# Nanobody design against a bacterial integrase

Target, a bacterial integrase (possibly a single domain of it): MKLNARQVETAKPKDKAYKLADGGGLYLLVNTNGSRYWRLKYRFAGKEKLLALGVYPDVSLAVAVNDG

Starting binder, a 123-residue nanobody: QVQLVESGGGLVQAGGSLRLSCAASGSISSIEYKGWYRQAPGKERELVAAIIENGRTLYADSVKGRFTISRDNAKNTVYLQMNSLKPEDTAVYYCNFILRTLGDDPGPGGDYWGKGTPVTVSS

A model of the two together, with the target as the first chain:
């Protein structure tokens, strides 16, 4: 399920940090204080790893401009 | 073994354009993530643009609308089209690939970085 800009912009903090999945291991982490971080979950050497991509809105989703 | 080779950097005047390329060599199974990062002197390295395996893209706010990430999966290559360049875009640009390990098989999975390609935007 792919996130849209409104879902990201309006994500509200909860009592515990939670994730909004975009697909392909990409998700938005919503912390209890309302900060939102892009992370990519991937596998390496049989273990699950997380790549920190940046803080929304300093880093944001965009529609690819090529047909890919 | 996997090596990333960047090209397309150089000196350009403000308002100009450059197209960066980064190709992965070697036997590669699956590329989970392709990203462009940059580091200006005295600053921390920052994400510029990323494209994941399913085609989703992310951009730093400072480059959105000016830079476009794209890829050619058949060539294991990522591109960065940089338009409307500004002096603040001056940095060394690095490509980063993350390769997915397939099951339990040993392979060239992991986090790979290019050596960087300098970009200088003169005013």

Residues are numbered sequentially along each chain, not by an antibody scheme. All structures and binding effects here were computed from models, and none was measured.

The site was a largely hydrophobic surface of target strands. Binder L58 in CDR2 lay against target L26, W38, V59, S60 and L61, while its neighbours T57 and Y59 made backbone hydrogen bonds to target A62 and S60. Binder Y33, I52 and I98 together covered target L26, L40, Y42, L51 and L53, and binder R56 formed a salt bridge with target D22. All mutations were in the binder, each set made on the baseline, the best design up to that point.

Trial 1. Relative to the baseline, T57I/L58Q/Y59F/T101S sharply lowered predicted affinity. No reliable pose emerged. Three mutations fell in the CDR2 stretch that paired with the target backbone, and the fourth at a marginal CDR3 contact. Placing polar glutamine against target L26 and W38 may have been costly, though it was not tested alone.

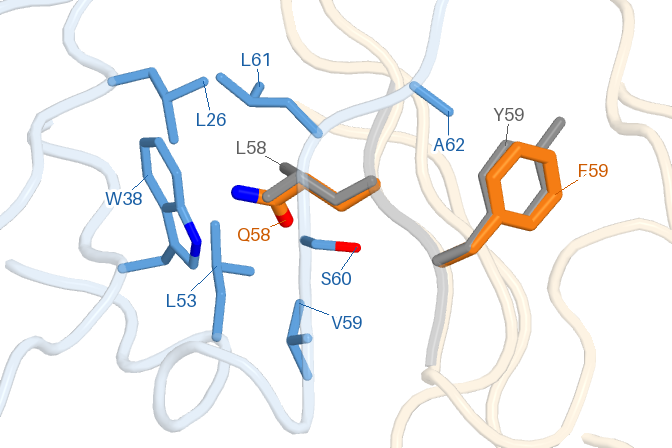
L58Q and Y59F on the baseline pose near target L26, W38 and V59–A62, with old side chains gray, new ones orange and target residues blue. In every panel, a dashed line is a polar contact in that particular model; a bond that most other predictions lack is treated as absent in the text.

Trial 2. Y33Q/Y59E/G109S made the nanobody bind much worse in the prediction. The complex could not be modelled with confidence. Y33 in CDR1 had covered target L40, L51 and L53, so losing its ring was a plausible cause. Y59E also altered an interface residue, whereas G109 had only grazed target F44.

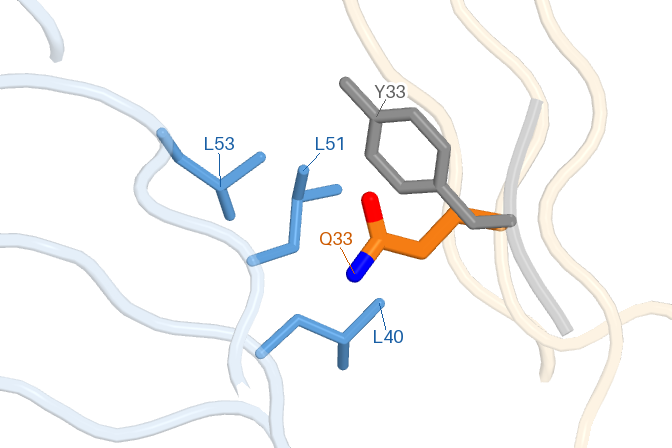
Y33Q on the baseline pose, beside target L40, L51 and L53.

Trial 3. For Y33F/T57K/Y59W/I98V, the prediction was worse binding. The pose shifted, and K57 and W59 lacked the backbone bonds to target A62 and S60. F33 lost target L40, V98 lost target Y42, and unmutated E32, L47 and R56 each lost a contact too. The loosening was too widespread to assign to one mutation.

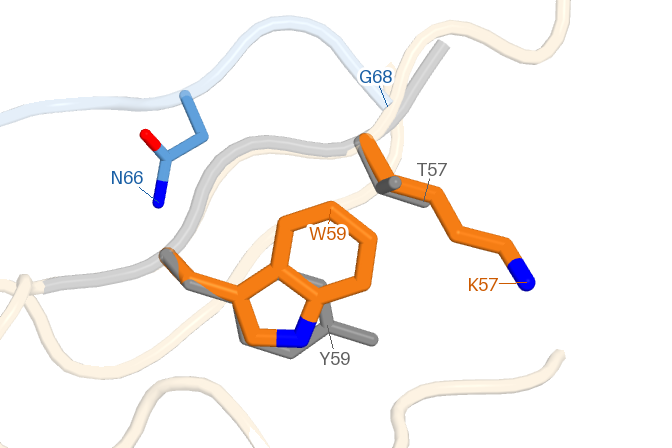
Y59W and T57K near target N66 and G68, with the baseline binder overlaid on the variant's pose.

Trial 4. With N54D/L58Y/L99K/G109M, predicted affinity fell far below the baseline. The model found no dependable pose. Of the four original residues, only L58 had been firmly engaged, and tyrosine may have been too bulky for its place. D54 also put a negative charge near target D22.

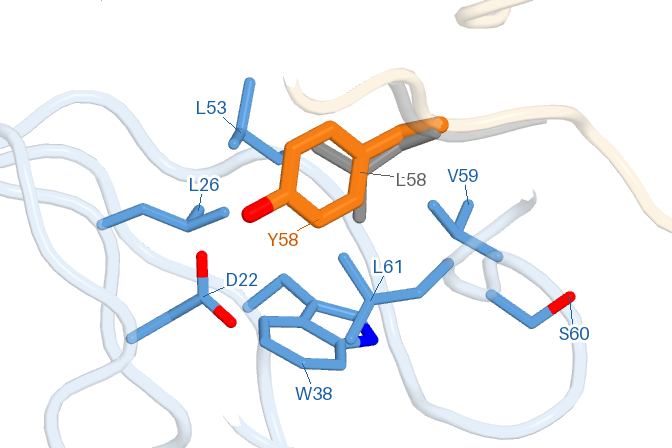
L58Y on the baseline pose, among target D22, L26, W38, L53 and V59–L61.

Trial 5. The computed affinity of I52R/L58H/I98W/L99Q came out far behind the baseline. Its placement on the target was uncertain. I52 had rested on target L26 and L40, and I98 on target Y42 and L51. Changing these and L58 to charged, polar or much larger residues probably spoiled the hydrophobic fit.

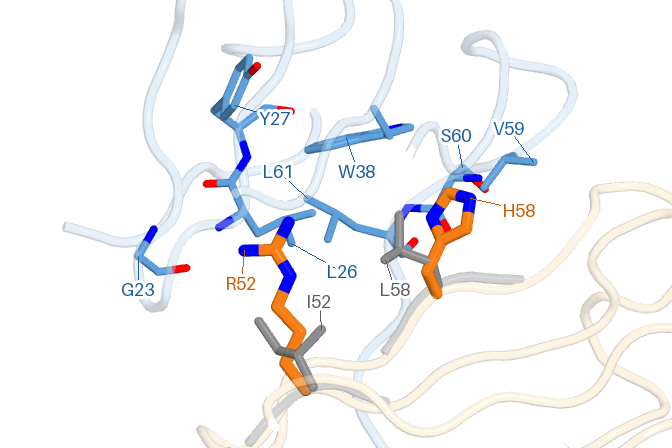
L58H and I52R on the baseline pose, near target G23, L26, Y27, W38 and V59–L61.

Trial 6. Y59D produced a gain in predicted binding and became the baseline. Aspartate kept both the backbone bond to target S60 and the packing on target A62, and neighbouring binder L58 additionally reached target L53. The ring was thus dispensable. The smaller residue may have let CDR2 settle better, but the contacts at 59 did not themselves explain the gain.

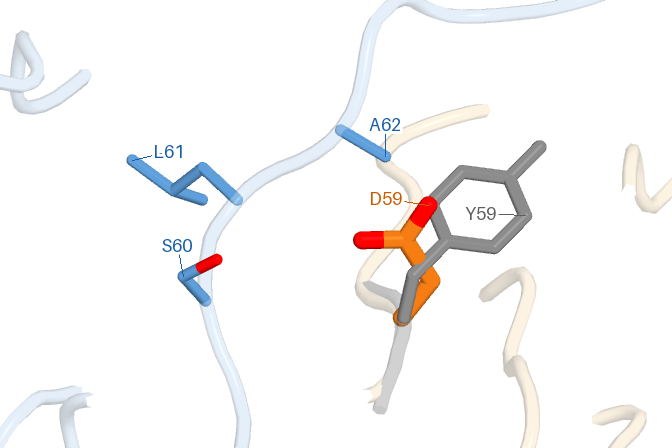
Y59D beside target S60, L61 and A62.

Trial 7. T57V/I98V/T101A/G110V greatly reduced predicted affinity. V57 kept the backbone pairing with target A62 but lost threonine's additional hydrogen bond. In CDR3, V98 no longer reached target L51, and A101 lost target F44, which V110 picked up. Shortening I98 had now cost a contact twice, although these modest changes did not clearly account for so large a drop.

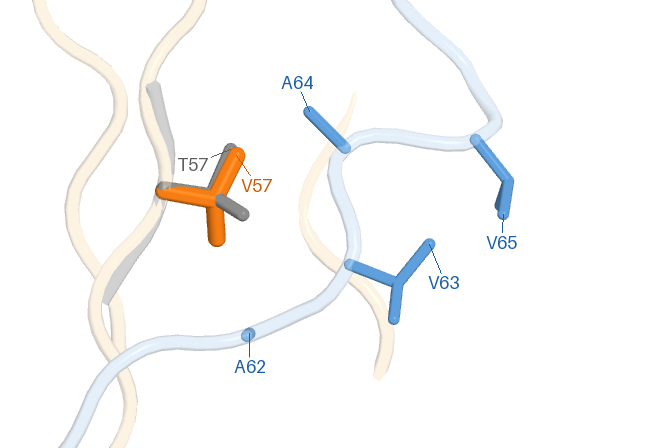
T57V beside target A62, V63, A64 and V65.

Trial 8. L58T/D59L/I98F/D104E was predicted to make the nanobody a far weaker binder. No convincing pose was found. Threonine offered less hydrophobic surface to target W38 and L53, which may have mattered, but D59 and I98 were replaced as well. D104 had made no stable contact.

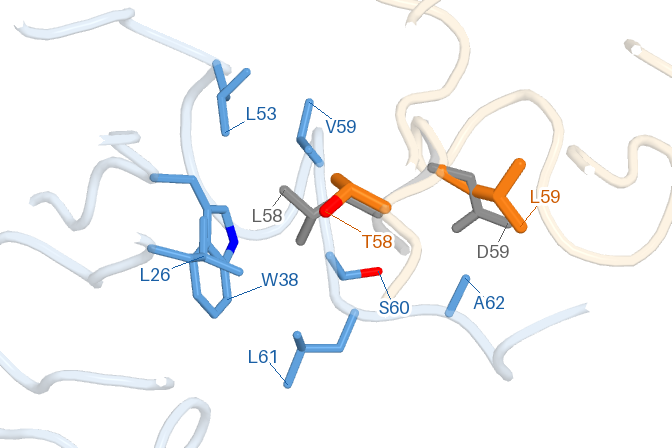
L58T and D59L on the baseline pose, near target L26, W38, L53 and V59–A62.

Trial 9. G109A likely made no difference to binding, by the model's estimate. The added methyl group turned a glancing CDR3 contact with target F44 into packing, apparently too little to matter. The baseline stayed as it was.

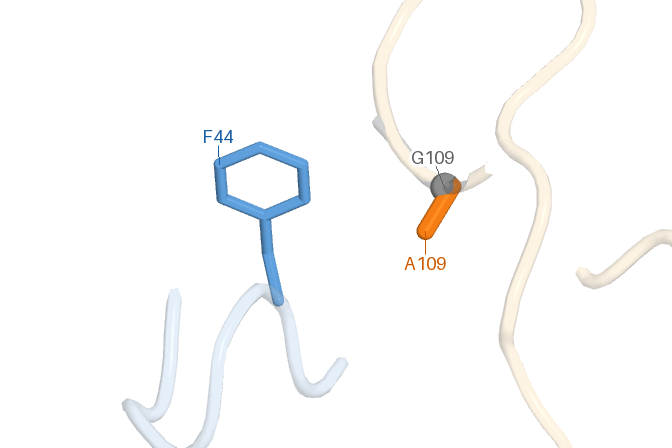
G109A beside target F44.

Trial 10. Under D59Y/I98G/G109I/G110I, predicted affinity was greatly diminished. The binder adopted a different pose, without the bond from position 59 to target S60. G98 had no side chain to cover target Y42 and L51, and neither new isoleucine found a lasting contact. Tyrosine at 59 had supported the original pose, so the CDR3 mutations were the likelier cause of the move.

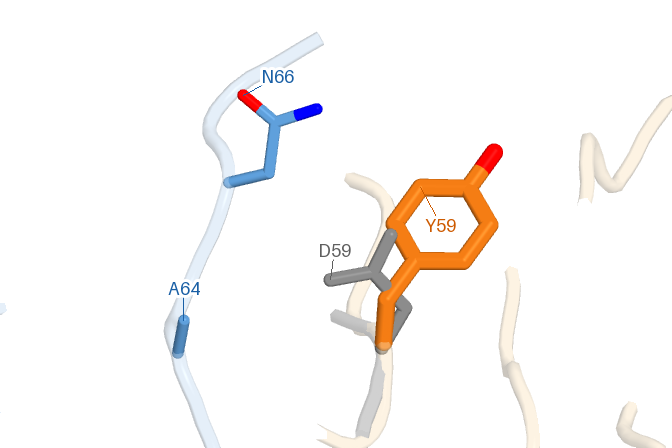
D59Y near target A64 and N66, with the baseline binder overlaid on the variant's pose.

Trial 11. N54H/D59K/D104A came out behind the baseline in predicted affinity. K59 retained the contacts with target S60 and A62, while H54 lost a faint touch on target G23 and G24, and A104 remained unengaged. Binder I51 gained target V65, and binder L58 lost target S60. These small shifts left the result unexplained, though the charge reversal at 59 may have contributed.

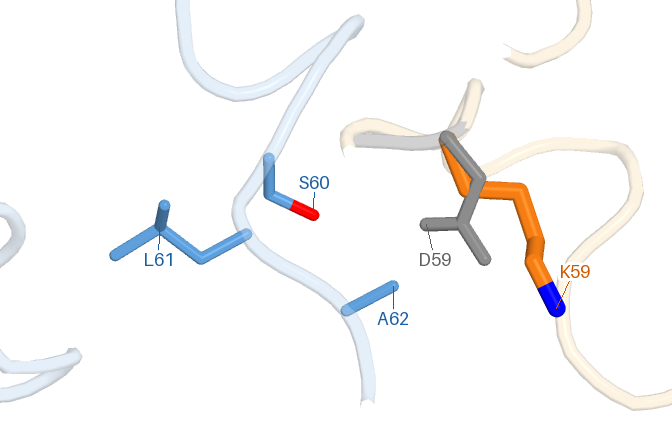
D59K beside target S60, L61 and A62.

Trial 12. I52T/R56E/T57P produced a large loss in computed binding. The pose could not be established, and each mutation had a plausible cost. T52 reduced the hydrophobic cover of target L26 and L40, E56 set a like charge against target D22, and P57 lacked the amide hydrogen used in backbone pairing.

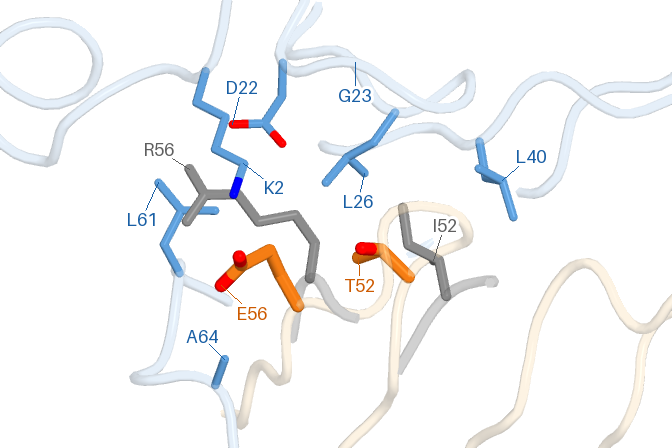
R56E and I52T on the baseline pose, near target K2, D22, G23, L26, L40, L61 and A64.

Trial 13. R56S/T57K/G107A raised predicted affinity and was carried forward. S56 replaced the salt bridge to target D22 with a hydrogen bond and gave up arginine's contacts with target K2 and L3. Binder N54 now hydrogen-bonded to target K2 and D22, perhaps using the vacated room. K57 kept the backbone bond to target A62 and packed against target V65, while A107 made no stable contact. No mutation was isolated, but the salt bridge evidently was not essential.

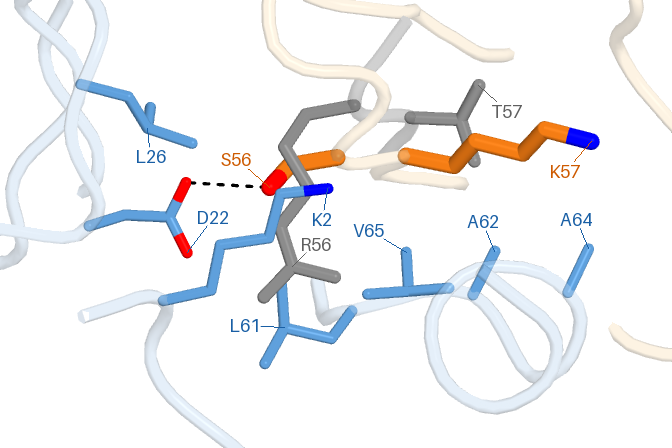
T57K and R56S near target K2, D22, L26, L61, A62, A64 and V65.

Trial 14. S56Y/L58F/L99T/T101S made the modelled binding much worse. In a different pose, Y56 lost the bond to target D22, and F58 lay on target L40 and V65 instead of leucine's patch around W38. Both CDR3 positions stayed peripheral, suggesting that the two rings did not fit the original CDR2 arrangement.

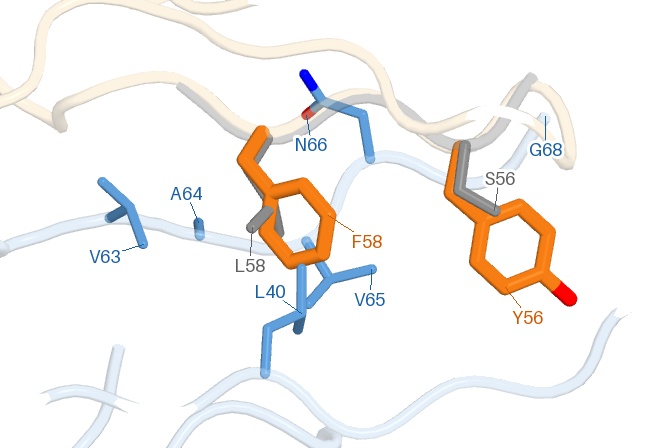
L58F and S56Y near target L40, V63–N66 and G68, with the baseline binder overlaid on the variant's pose.

Trial 15. The prediction for K34R was essentially no change in binding. This CDR1 swap kept the positive charge, and neither residue steadily touched the target. The baseline was kept.

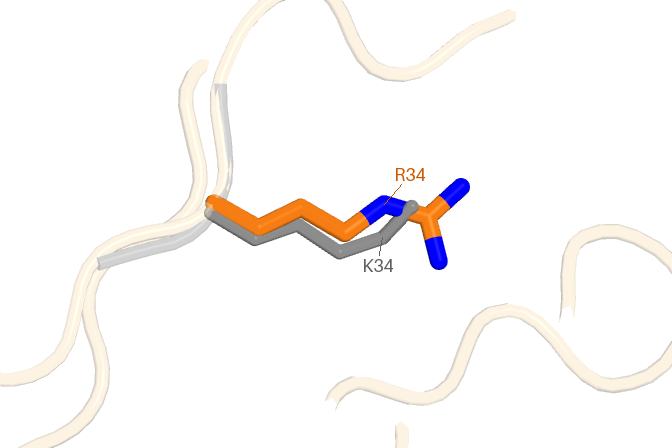
K34R, with no target residue close enough to be drawn.

Trial 16. With K34R/I51L/K57A/G109A, predicted affinity improved, and the variant became the baseline. A57 kept the backbone bond to target A62 and traded packing on target V65 for A62 and A64, which binder L51 also brushed. R34 made no stable contact, and A109 only grazed target F44. K34R and G109A had each been neutral alone, pointing to the CDR2 pair, though a combined effect remained possible.

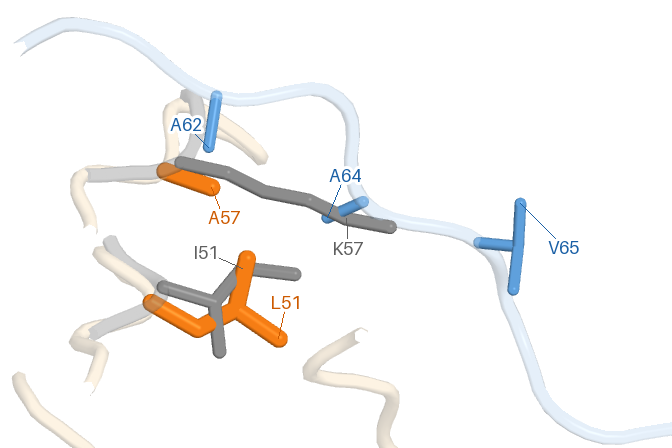
K57A and I51L near target A62, A64 and V65.

The best design came from trial 16. It carried K34R/I51L/R56S/T57A/Y59D/G107A/G109A relative to the start, and was predicted to bind far better, with a confidently modelled interface.

Final sequence: QVQLVESGGGLVQAGGSLRLSCAASGSISSIEYRGWYRQAPGKERELVAALIENGSALDADSVKGRFTISRDNAKNTVYLQMNSLKPEDTAVYYCNFILRTLGDDPAPAGDYWGKGTPVTVSS

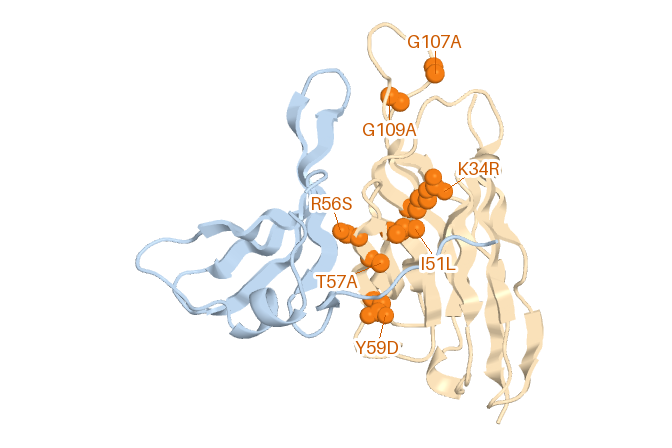
The final complex, with the target pale blue, the binder pale orange and side chains that differ from the start as orange spheres.

The predictions favored a hydrophobic centre bordered by backbone pairing. Binder L58 covered target W38, L53 and V59–L61, supported by binder Y33 on target L40, L51 and L53, I52 on L26 and L40, and I98 on Y42. Every variant replacing one of these four fared worse, though always alongside other mutations. Keeping aliphatic residues at 52, 58 and 98 and tyrosine at 33 was the best-supported choice.

Around that centre, the models favored small side chains: alanine at 57 and aspartate at 59, pairing with the backbone of target A62 and S60, and short polar N54 and S56 bonding to target D22. The final binder's framework also contributed, with L47 on target L53 and V59, D61 and K64 along target D58–L61, S70 on target V65, and R19, R71 and Y79 around target D67. The predictions argued against polar or bulky replacements in the centre, proline at 57, and acidic or aromatic residues at 56, and showed no clear benefit from extra packing on target F44.